The target was the sulfur carrier subunit of molybdopterin synthase from Acidimicrobiales, a small protein involved in making the molybdenum cofactor. Its site was a sheet face with exposed aromatic and aliphatic side chains, bordered by charged and polar residues and the C-terminal tail.

Target sequence: MNTETRITVWLPSVLRAHTGGESRALLSGSNVSQILIELVHRYPALRTHLLDDQGMLYPFITIFRNETNIRDLRFLDTELDDGDEVRILPAVAGG

The starting design was a helical minibinder of 89 residues: SEEEERYEELKERAREFMKEYPEQVDAVEFFMYRVGKAYEALKNGDEKLFRKKVSDIRRIASDPELKEKYGEEFEKILKIILKYIEEVE

This is the structural model for those sequences.
Amino acid sequence: MNTETRITVWLPSVLRAHTGGESRALLSGSNVSQILIELVHRYPALRTHLLDDQGMLYPFITIFRNETNIRDLRFLDTELDDGDEVRILPAVAGG
Amino acid sequence: SEEEERYEELKERAREFMKEYPEQVDAVEFFMYRVGKAYEALKNGDEKLFRKKVSDIRRIASDPELKEKYGEEFEKILKIILKYIEEVE
């Protein structure tokens, strides 16, 4: 645990009802995919808001590693370093 | 100080915007978090960190997926944020 990465995951405001109001979580994971798995393990109610029934990230979810959209990196395979931030941003309706 | 007044004014405008457009809160807070880091670096005289945080803000602001998904109303507050950055840079 302590030899792994420590990642701050910023949770979208619309999902905070499912996390007891928490705006962020400190999780361990070596890439974005692992972080999403850990997030859903911590907060099982988030699964249907983030992942379809095939386990794939909904296309209206935008994720940044620090200041870079993961679509400009390796998407869910994007590697994470200790102290990185992962920010989850759902699309605004109509946009 | 003038720097403090500019920062406080930006925070108030961001708060007012988020009240009017609550669906935009996550994107605005994403930027304002980094603006806060830049302000602290400026206040502490840490020029290297300040320039890094300014660059970070501009990188996020240039992301086309973010602009598309948050729409025209978000662009209004983003212009205000970027103007603040230009003024303190």

The binder's second helix lay across target Trp10, Phe64 and Leu89, its third faced the target's Glu67 loop, and its fourth reached toward the tail. Nothing here was measured: the structures were computed, and each effect on binding was a prediction drawn from how the modelled interface scored.

## Design 1

Changing binder aspartate 26 to glutamate, arginine 59 to lysine, aspartate 63 to histidine and glutamate 65 to arginine gave a design that scored far below the start. It could not be placed reliably, leaving only the old contacts to reason from. Binder Asp26 had hydrogen-bonded to target Ser13, Asp63 to target Asn69, and Glu65 had formed a salt bridge with target Arg71. Setting an arginine against that arginine was a plausible liability, though it was not tested alone.

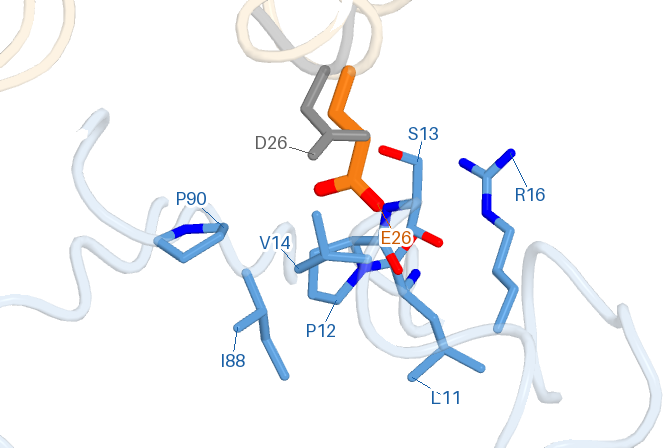
Aspartate 26 to glutamate, overlaid on the earlier pose, with the old side chain gray, the new one orange and target residues, including Pro12, Ser13 and Arg16, blue. In every panel, a dashed line is a polar contact in that particular model; the description keeps to bonds found in a majority of the models.

## Design 2

Together, binder phenylalanine 30 to tyrosine, aspartate 56 to serine and glutamate 65 to alanine were predicted to be very harmful. Phe30 had nestled among target Phe64, Arg87 and Leu89. Now the binder docked differently, with Tyr30 against target Asp52, Met56 and Pro59, Ser56 bonded to target Asp53, and Ala65 beside target Phe60 and Val92. Altering the central ring while removing the salt bridge to target Arg71 may have undermined the original arrangement.

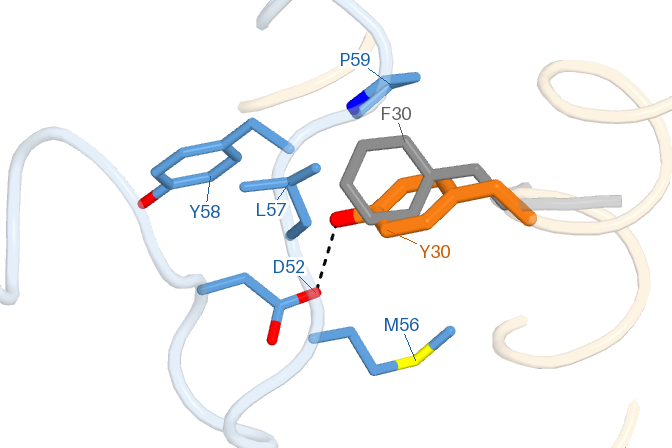
Phenylalanine 30 to tyrosine near target Asp52, Met56 and Pro59, with the old binder overlaid on the new pose.

## Design 3

With binder glutamate 4 to leucine, tyrosine 33 to lysine and lysine 69 to histidine, the design scored above the start and became the best design so far. His69, on the fourth helix, still touched target Phe60 and Ala91 and hydrogen-bonded to target Thr62. Being mostly neutral, it probably eased the repulsion between the old lysine and target Arg71.

Binder Lys33 gave up contact with target Trp10 for a salt bridge to target Glu85, while Leu4 stayed clear of the interface. The gain could not be assigned to any one mutation, and all three were carried forward.

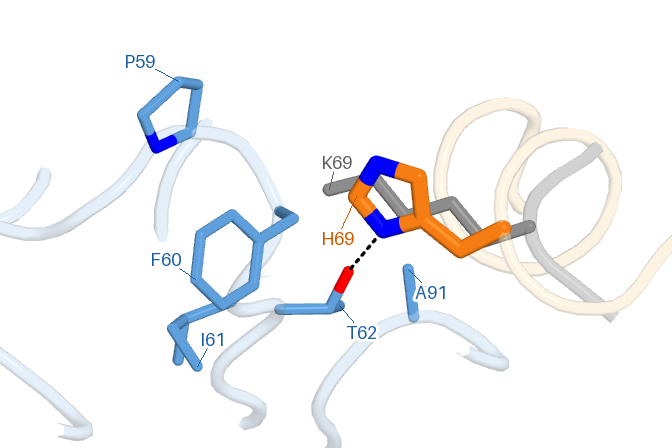
Lysine 69 to histidine beside target Pro59, Phe60, Thr62 and Ala91.

## Design 4

The combination of binder arginine 34 to methionine, aspartate 56 to alanine, arginine 59 to lysine and histidine 69 to valine scored below the best design so far. Met34 still touched target Glu67 but could not form arginine's salt bridges. Val69 retained only target Ala91, losing the contact with Phe60 and the hydrogen bonds to Thr62 and Val92. That thinner contact near the tail may have outweighed new salt bridges, including one from binder Lys59 to target Asp72.

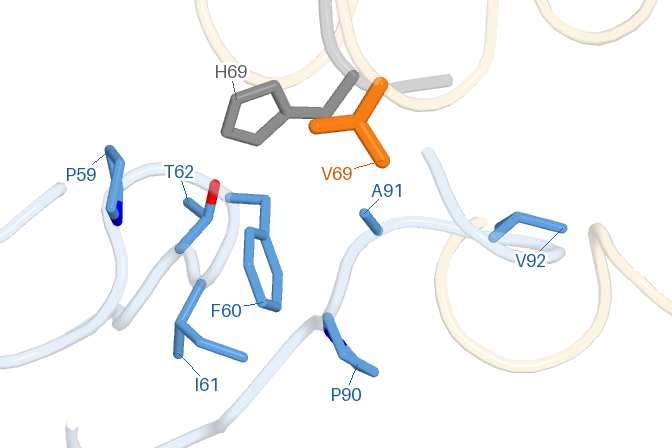
Histidine 69 to valine among target Phe60, Thr62, Ala91 and Val92.

## Design 5

Mutating binder glutamate 23 to leucine, phenylalanine 30 to valine and tyrosine 70 to arginine was predicted to be strongly harmful, and no dependable docking emerged. Glu23 had touched target Val92, and Tyr70 had lain along target Leu89, Pro90 and Val92. Valine at binder position 30 was probably too small to cover target Phe64 and Leu89 as the ring had, although either mutation facing the tail could have contributed.

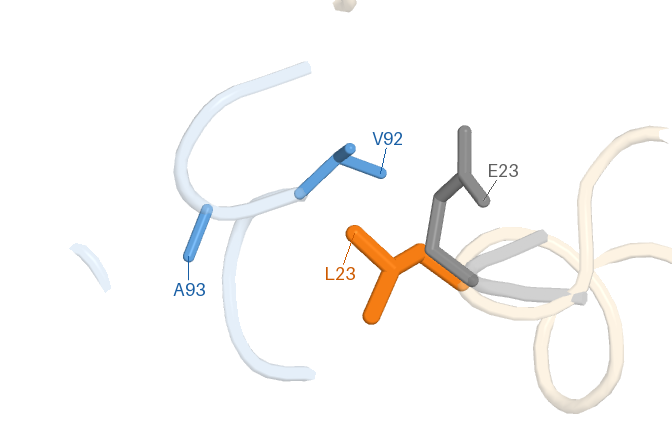
Glutamate 23 to leucine near target Val92 and Ala93, overlaid on the earlier pose.

## Design 6

A design carrying binder phenylalanine 30 to leucine, aspartate 56 to isoleucine and arginine 58 to lysine scored far below the best design so far, and its placement was uncertain. Arg58 had made no lasting target contact, so suspicion fell on the other positions. Leucine lacks the broad, flat face that Phe30 had offered the target's sheet, and isoleucine put a branched hydrocarbon where Asp56 had met target Glu67.

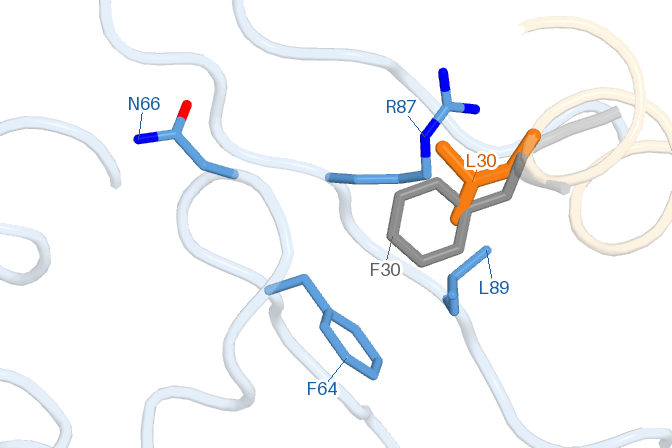
Phenylalanine 30 to leucine by target Phe64, Arg87 and Leu89, overlaid on the earlier pose.

## Design 7

On its own, binder arginine 34 to tyrosine was predicted to be helpful, and it was kept. The arginine, on the second helix, had formed salt bridges with target Glu67 and Glu85 but also sat close to target Arg87. Tyrosine rested against Glu67 and hydrogen-bonded to its backbone, with no charge to oppose Arg87.

Nearby, binder Lys52 gained a salt bridge to target Glu67, and binder Arg59 a hydrogen bond to target Thr68. Less repulsion and a better fit along this loop probably repaid the lost salt bridges.

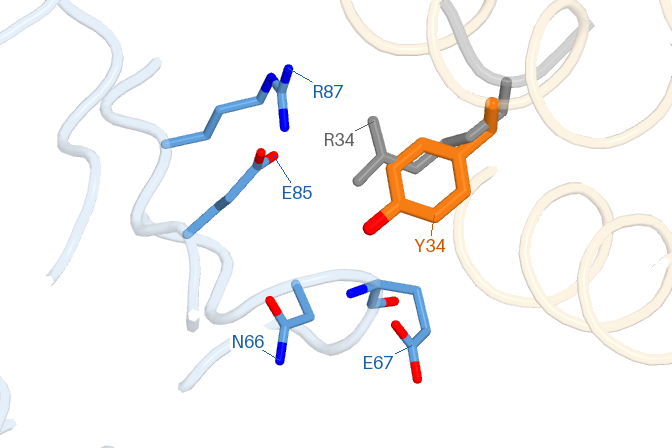
Arginine 34 to tyrosine with target Asn66, Glu67, Glu85 and Arg87.

## Design 8

Binder aspartate 56 to serine scored level with the best design so far and was not adopted. Serine still touched target Glu67 and removed a like-charge pairing, but the salt bridge from binder Lys52 to that glutamate disappeared. The two effects may have cancelled.

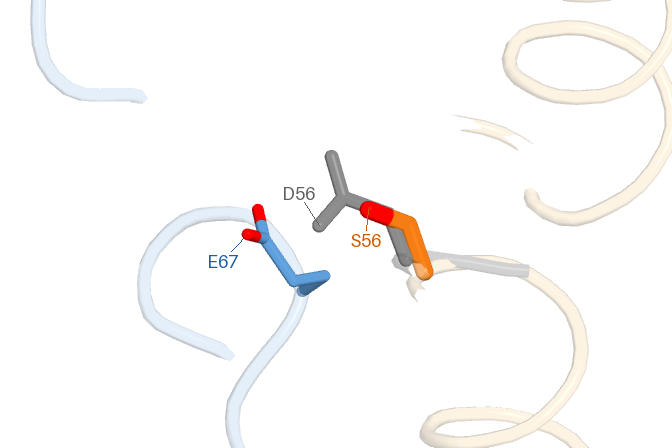
Aspartate 56 to serine next to target Glu67.

## Design 9

Returning binder lysine 33 to tyrosine was predicted to be harmless, with no gain to carry forward. By now Lys33 lacked its salt bridge and merely sat near the like charge of target Arg87. Tyrosine recovered the contact with target Trp10 and the hydrogen bond to target Glu85. Meanwhile binder Tyr70 lost touch with target Leu89, which may have offset the benefit.

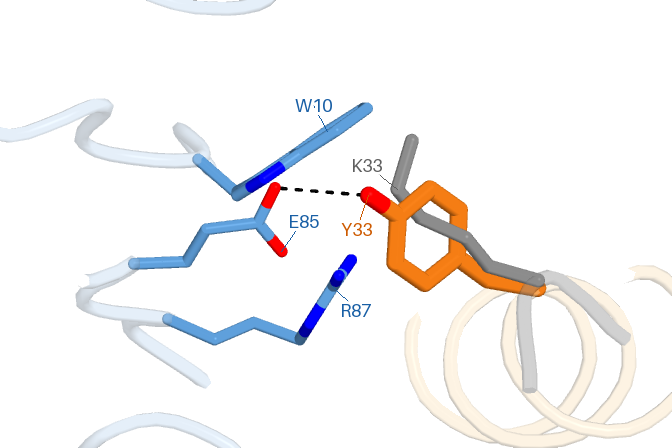
Lysine 33 to tyrosine facing target Trp10, Glu85 and Arg87.

## Design 10

Trimming binder isoleucine 80 to valine left the design scoring about the same, and isoleucine stayed. Neither side chain, on the fifth helix, made sustained contact with the target. Binder Glu65 lay less snugly against target Arg71, at no apparent cost.

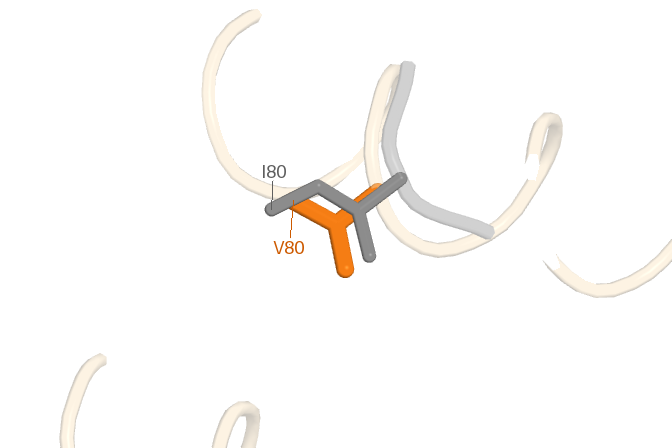
Isoleucine 80 to valine, with no target residue near enough to show.

## Design 11

Binder glutamate 23 to lysine, glutamine 24 to methionine and leucine 66 to aspartate together scored far below the best design so far, yielding no trustworthy pose. Glu23 had rested on target Val92, which Gln24 only grazed. Leu66 had just brushed target Leu89, but an aspartate there would bring a charge to the edge of the hydrophobic patch, where shedding water is costly. That was a likely cause, though not an isolated one.

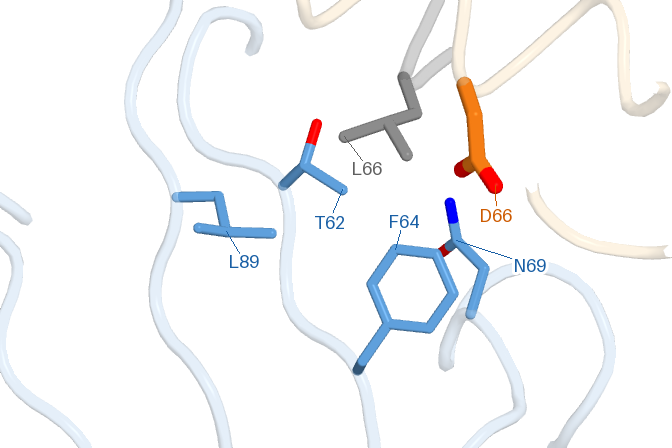
Leucine 66 to aspartate near target Thr62, Phe64, Asn69 and Leu89, overlaid on the earlier pose.

## Design 12

Taken alone, binder arginine 59 to lysine was predicted to be harmless, and the best design so far stood. Lysine preserved the hydrogen bond and contact from the third helix to target Thr68, while giving up the salt bridge to target Glu67. That bridge seemed dispensable, perhaps because binder Lys52 already paired with the same glutamate.

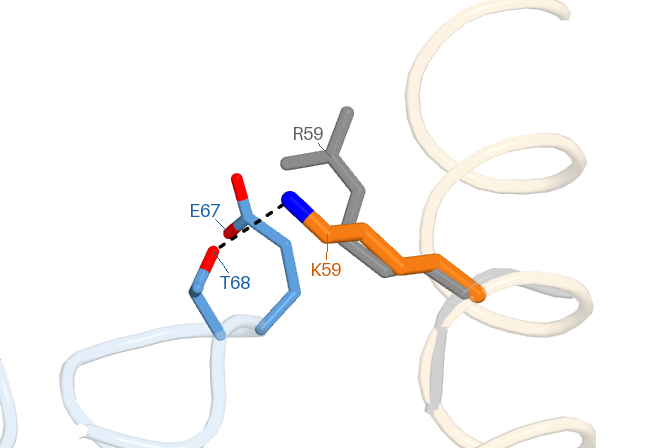
Arginine 59 to lysine alongside target Glu67 and Thr68.

## Design 13

Combining binder arginine 59 to methionine, aspartate 63 to glutamate and glutamate 65 to aspartate was predicted to be very harmful, and the binder found no convincing position. Asp63 and Glu65 had both hydrogen-bonded to target Asn69, with Glu65 also reaching target Arg71. Their replacements preserved charge but changed length, suggesting that reach mattered in this network. However, methionine also removed the group that had bonded to target Thr68, so the blame could not be divided.

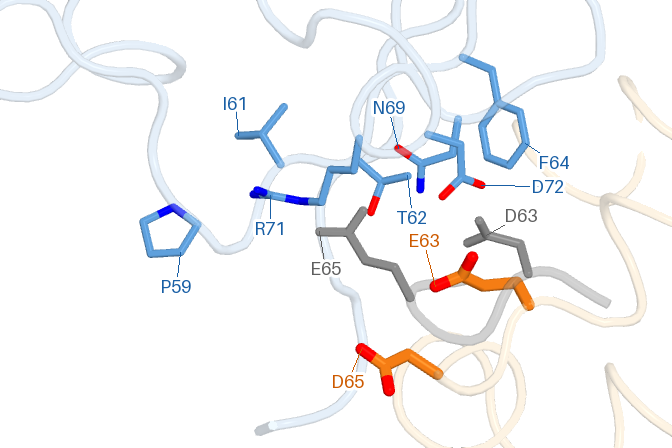
Glutamate 65 to aspartate and aspartate 63 to glutamate near target Thr62, Asn69, Arg71 and Asp72, overlaid on the earlier pose.

## Design 14

A design carrying binder phenylalanine 31 to valine, lysine 33 to tyrosine, arginine 59 to lysine and isoleucine 80 to valine scored above the best design so far and replaced it. Tyr33 again met target Trp10 and Glu85, and Lys59 held target Thr68. Neither Val31 nor Val80 engaged the target, yet target Phe64 now touched binder Leu66 in place of Ile60.

Three of these mutations had each been neutral alone, and Val31 was never tried separately. A small repacking within the binder might have seated the helices better, but the contacts could not distinguish an effect of Val31 from one of the combination.

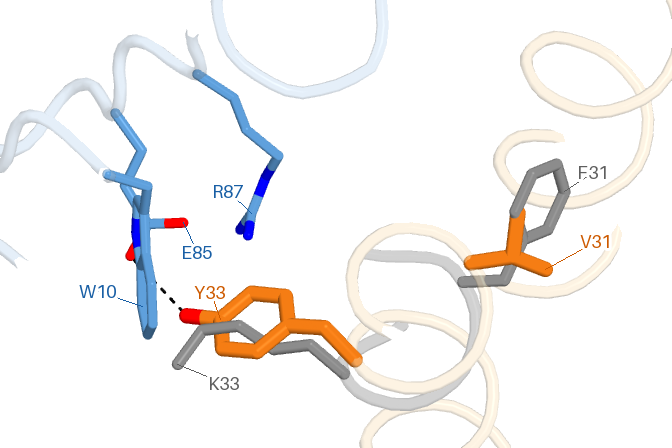
Lysine 33 to tyrosine and phenylalanine 31 to valine, with target Trp10, Glu85 and Arg87.

## Design 15

With binder tyrosine 70 to serine, the design scored on a par with the best design so far, and tyrosine was retained. The ring had lain along target Leu89, Pro90 and Val92, with a hydrogen bond to the Pro90 backbone, whereas serine scarcely reached Val92. Extensive as those contacts looked, they appeared to be expendable.

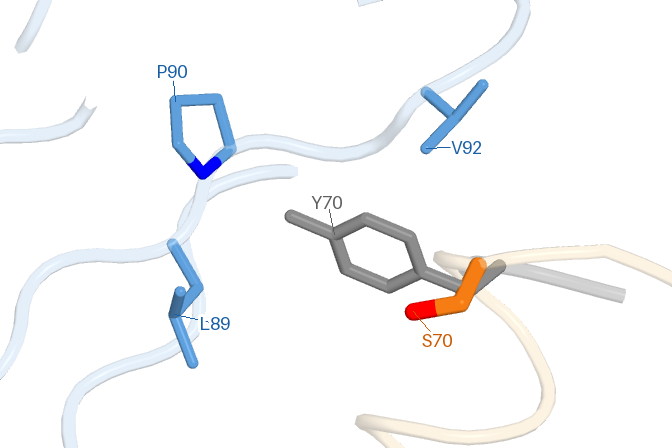
Tyrosine 70 to serine beside target Leu89, Pro90 and Val92.

## Design 16

Binder phenylalanine 30 to tyrosine, this time alone, scored far below the best design so far. The ring still met target Phe64, Arg87 and Leu89, and even added a hydrogen bond to the backbone of target Asn66, so the contacts did not explain the drop. Burying the hydroxyl may have cost more than that bond returned. The result fitted the poor showing of every other design that replaced Phe30.

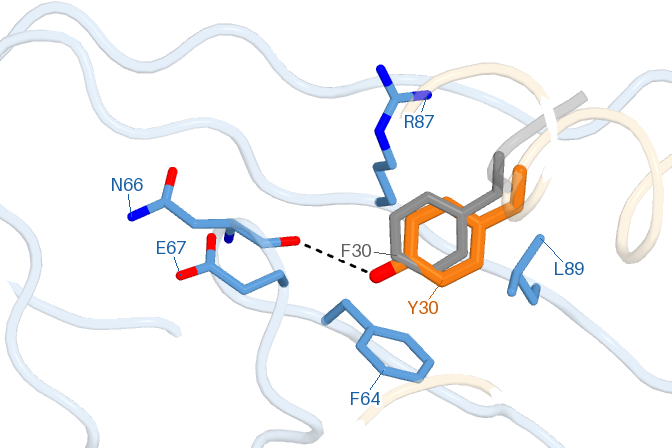
Phenylalanine 30 to tyrosine among target Phe64, Asn66, Arg87 and Leu89.

## Design 17

Changing binder tyrosine 70 to leucine was predicted to be harmful. Leucine made no persistent target contact, and neighbouring binder His69 lost its hold on target Phe60 and the Pro59 backbone. Serine had been tolerated despite also losing the ring and the Pro59 bond, so the more likely problem was that leucine disturbed how His69 sat against Phe60.

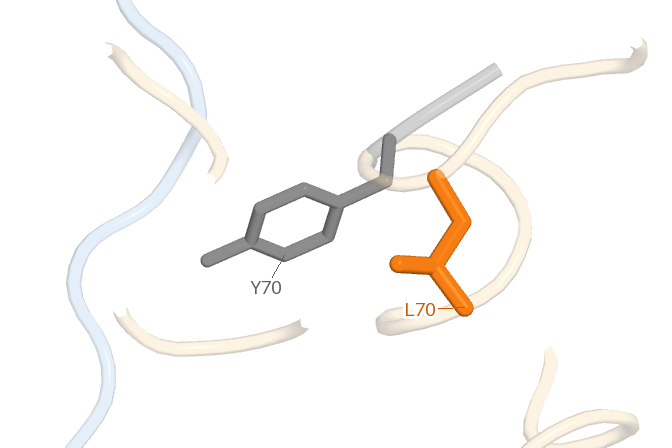
Tyrosine 70 to leucine, with the old binder overlaid on the new pose and no target residue near enough to show.

## The final design and what the target wanted

Design 14 was the best overall, scoring far above the start with a confidently predicted interface. It carried glutamate 4 to leucine, phenylalanine 31 to valine, arginine 34 to tyrosine, arginine 59 to lysine, lysine 69 to histidine and isoleucine 80 to valine, with the binder's original Tyr33 restored.

Final sequence: SEELERYEELKERAREFMKEYPEQVDAVEFVMYYVGKAYEALKNGDEKLFRKKVSDIRKIASDPELKEHYGEEFEKILKVILKYIEEVE

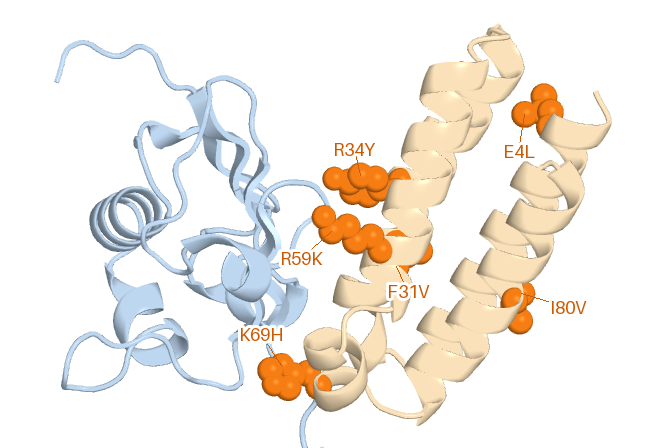
The final complex, with the target pale blue, the binder pale orange and side chains that differ from the start as orange spheres.

The predictions favored a phenylalanine at binder position 30, set against target Phe64, Arg87 and Leu89, with hydrophobic binder Leu66 nearby. They preferred tyrosine to arginine at binder position 34, where it could bond to the backbone of the target's Glu67 loop. The best design also placed binder His69 against target Phe60 and Thr62, and retained binder Asp26 at target Ser13 and binder Asp63 and Glu65 around target Asn69 and Arg71. Support for those polar residues, and for Leu66, came only from combined mutations.

The binder's rim was more forgiving, accepting lysine or tyrosine at 33, aspartate or serine at 56, arginine or lysine at 59, and tyrosine or serine at 70. The clearest things to avoid were tyrosine at 30 and leucine at 70. Less directly, the predictions also argued against smaller side chains at 30, a charge at 66, and changes to the length or charge of the acids at 63 and 65.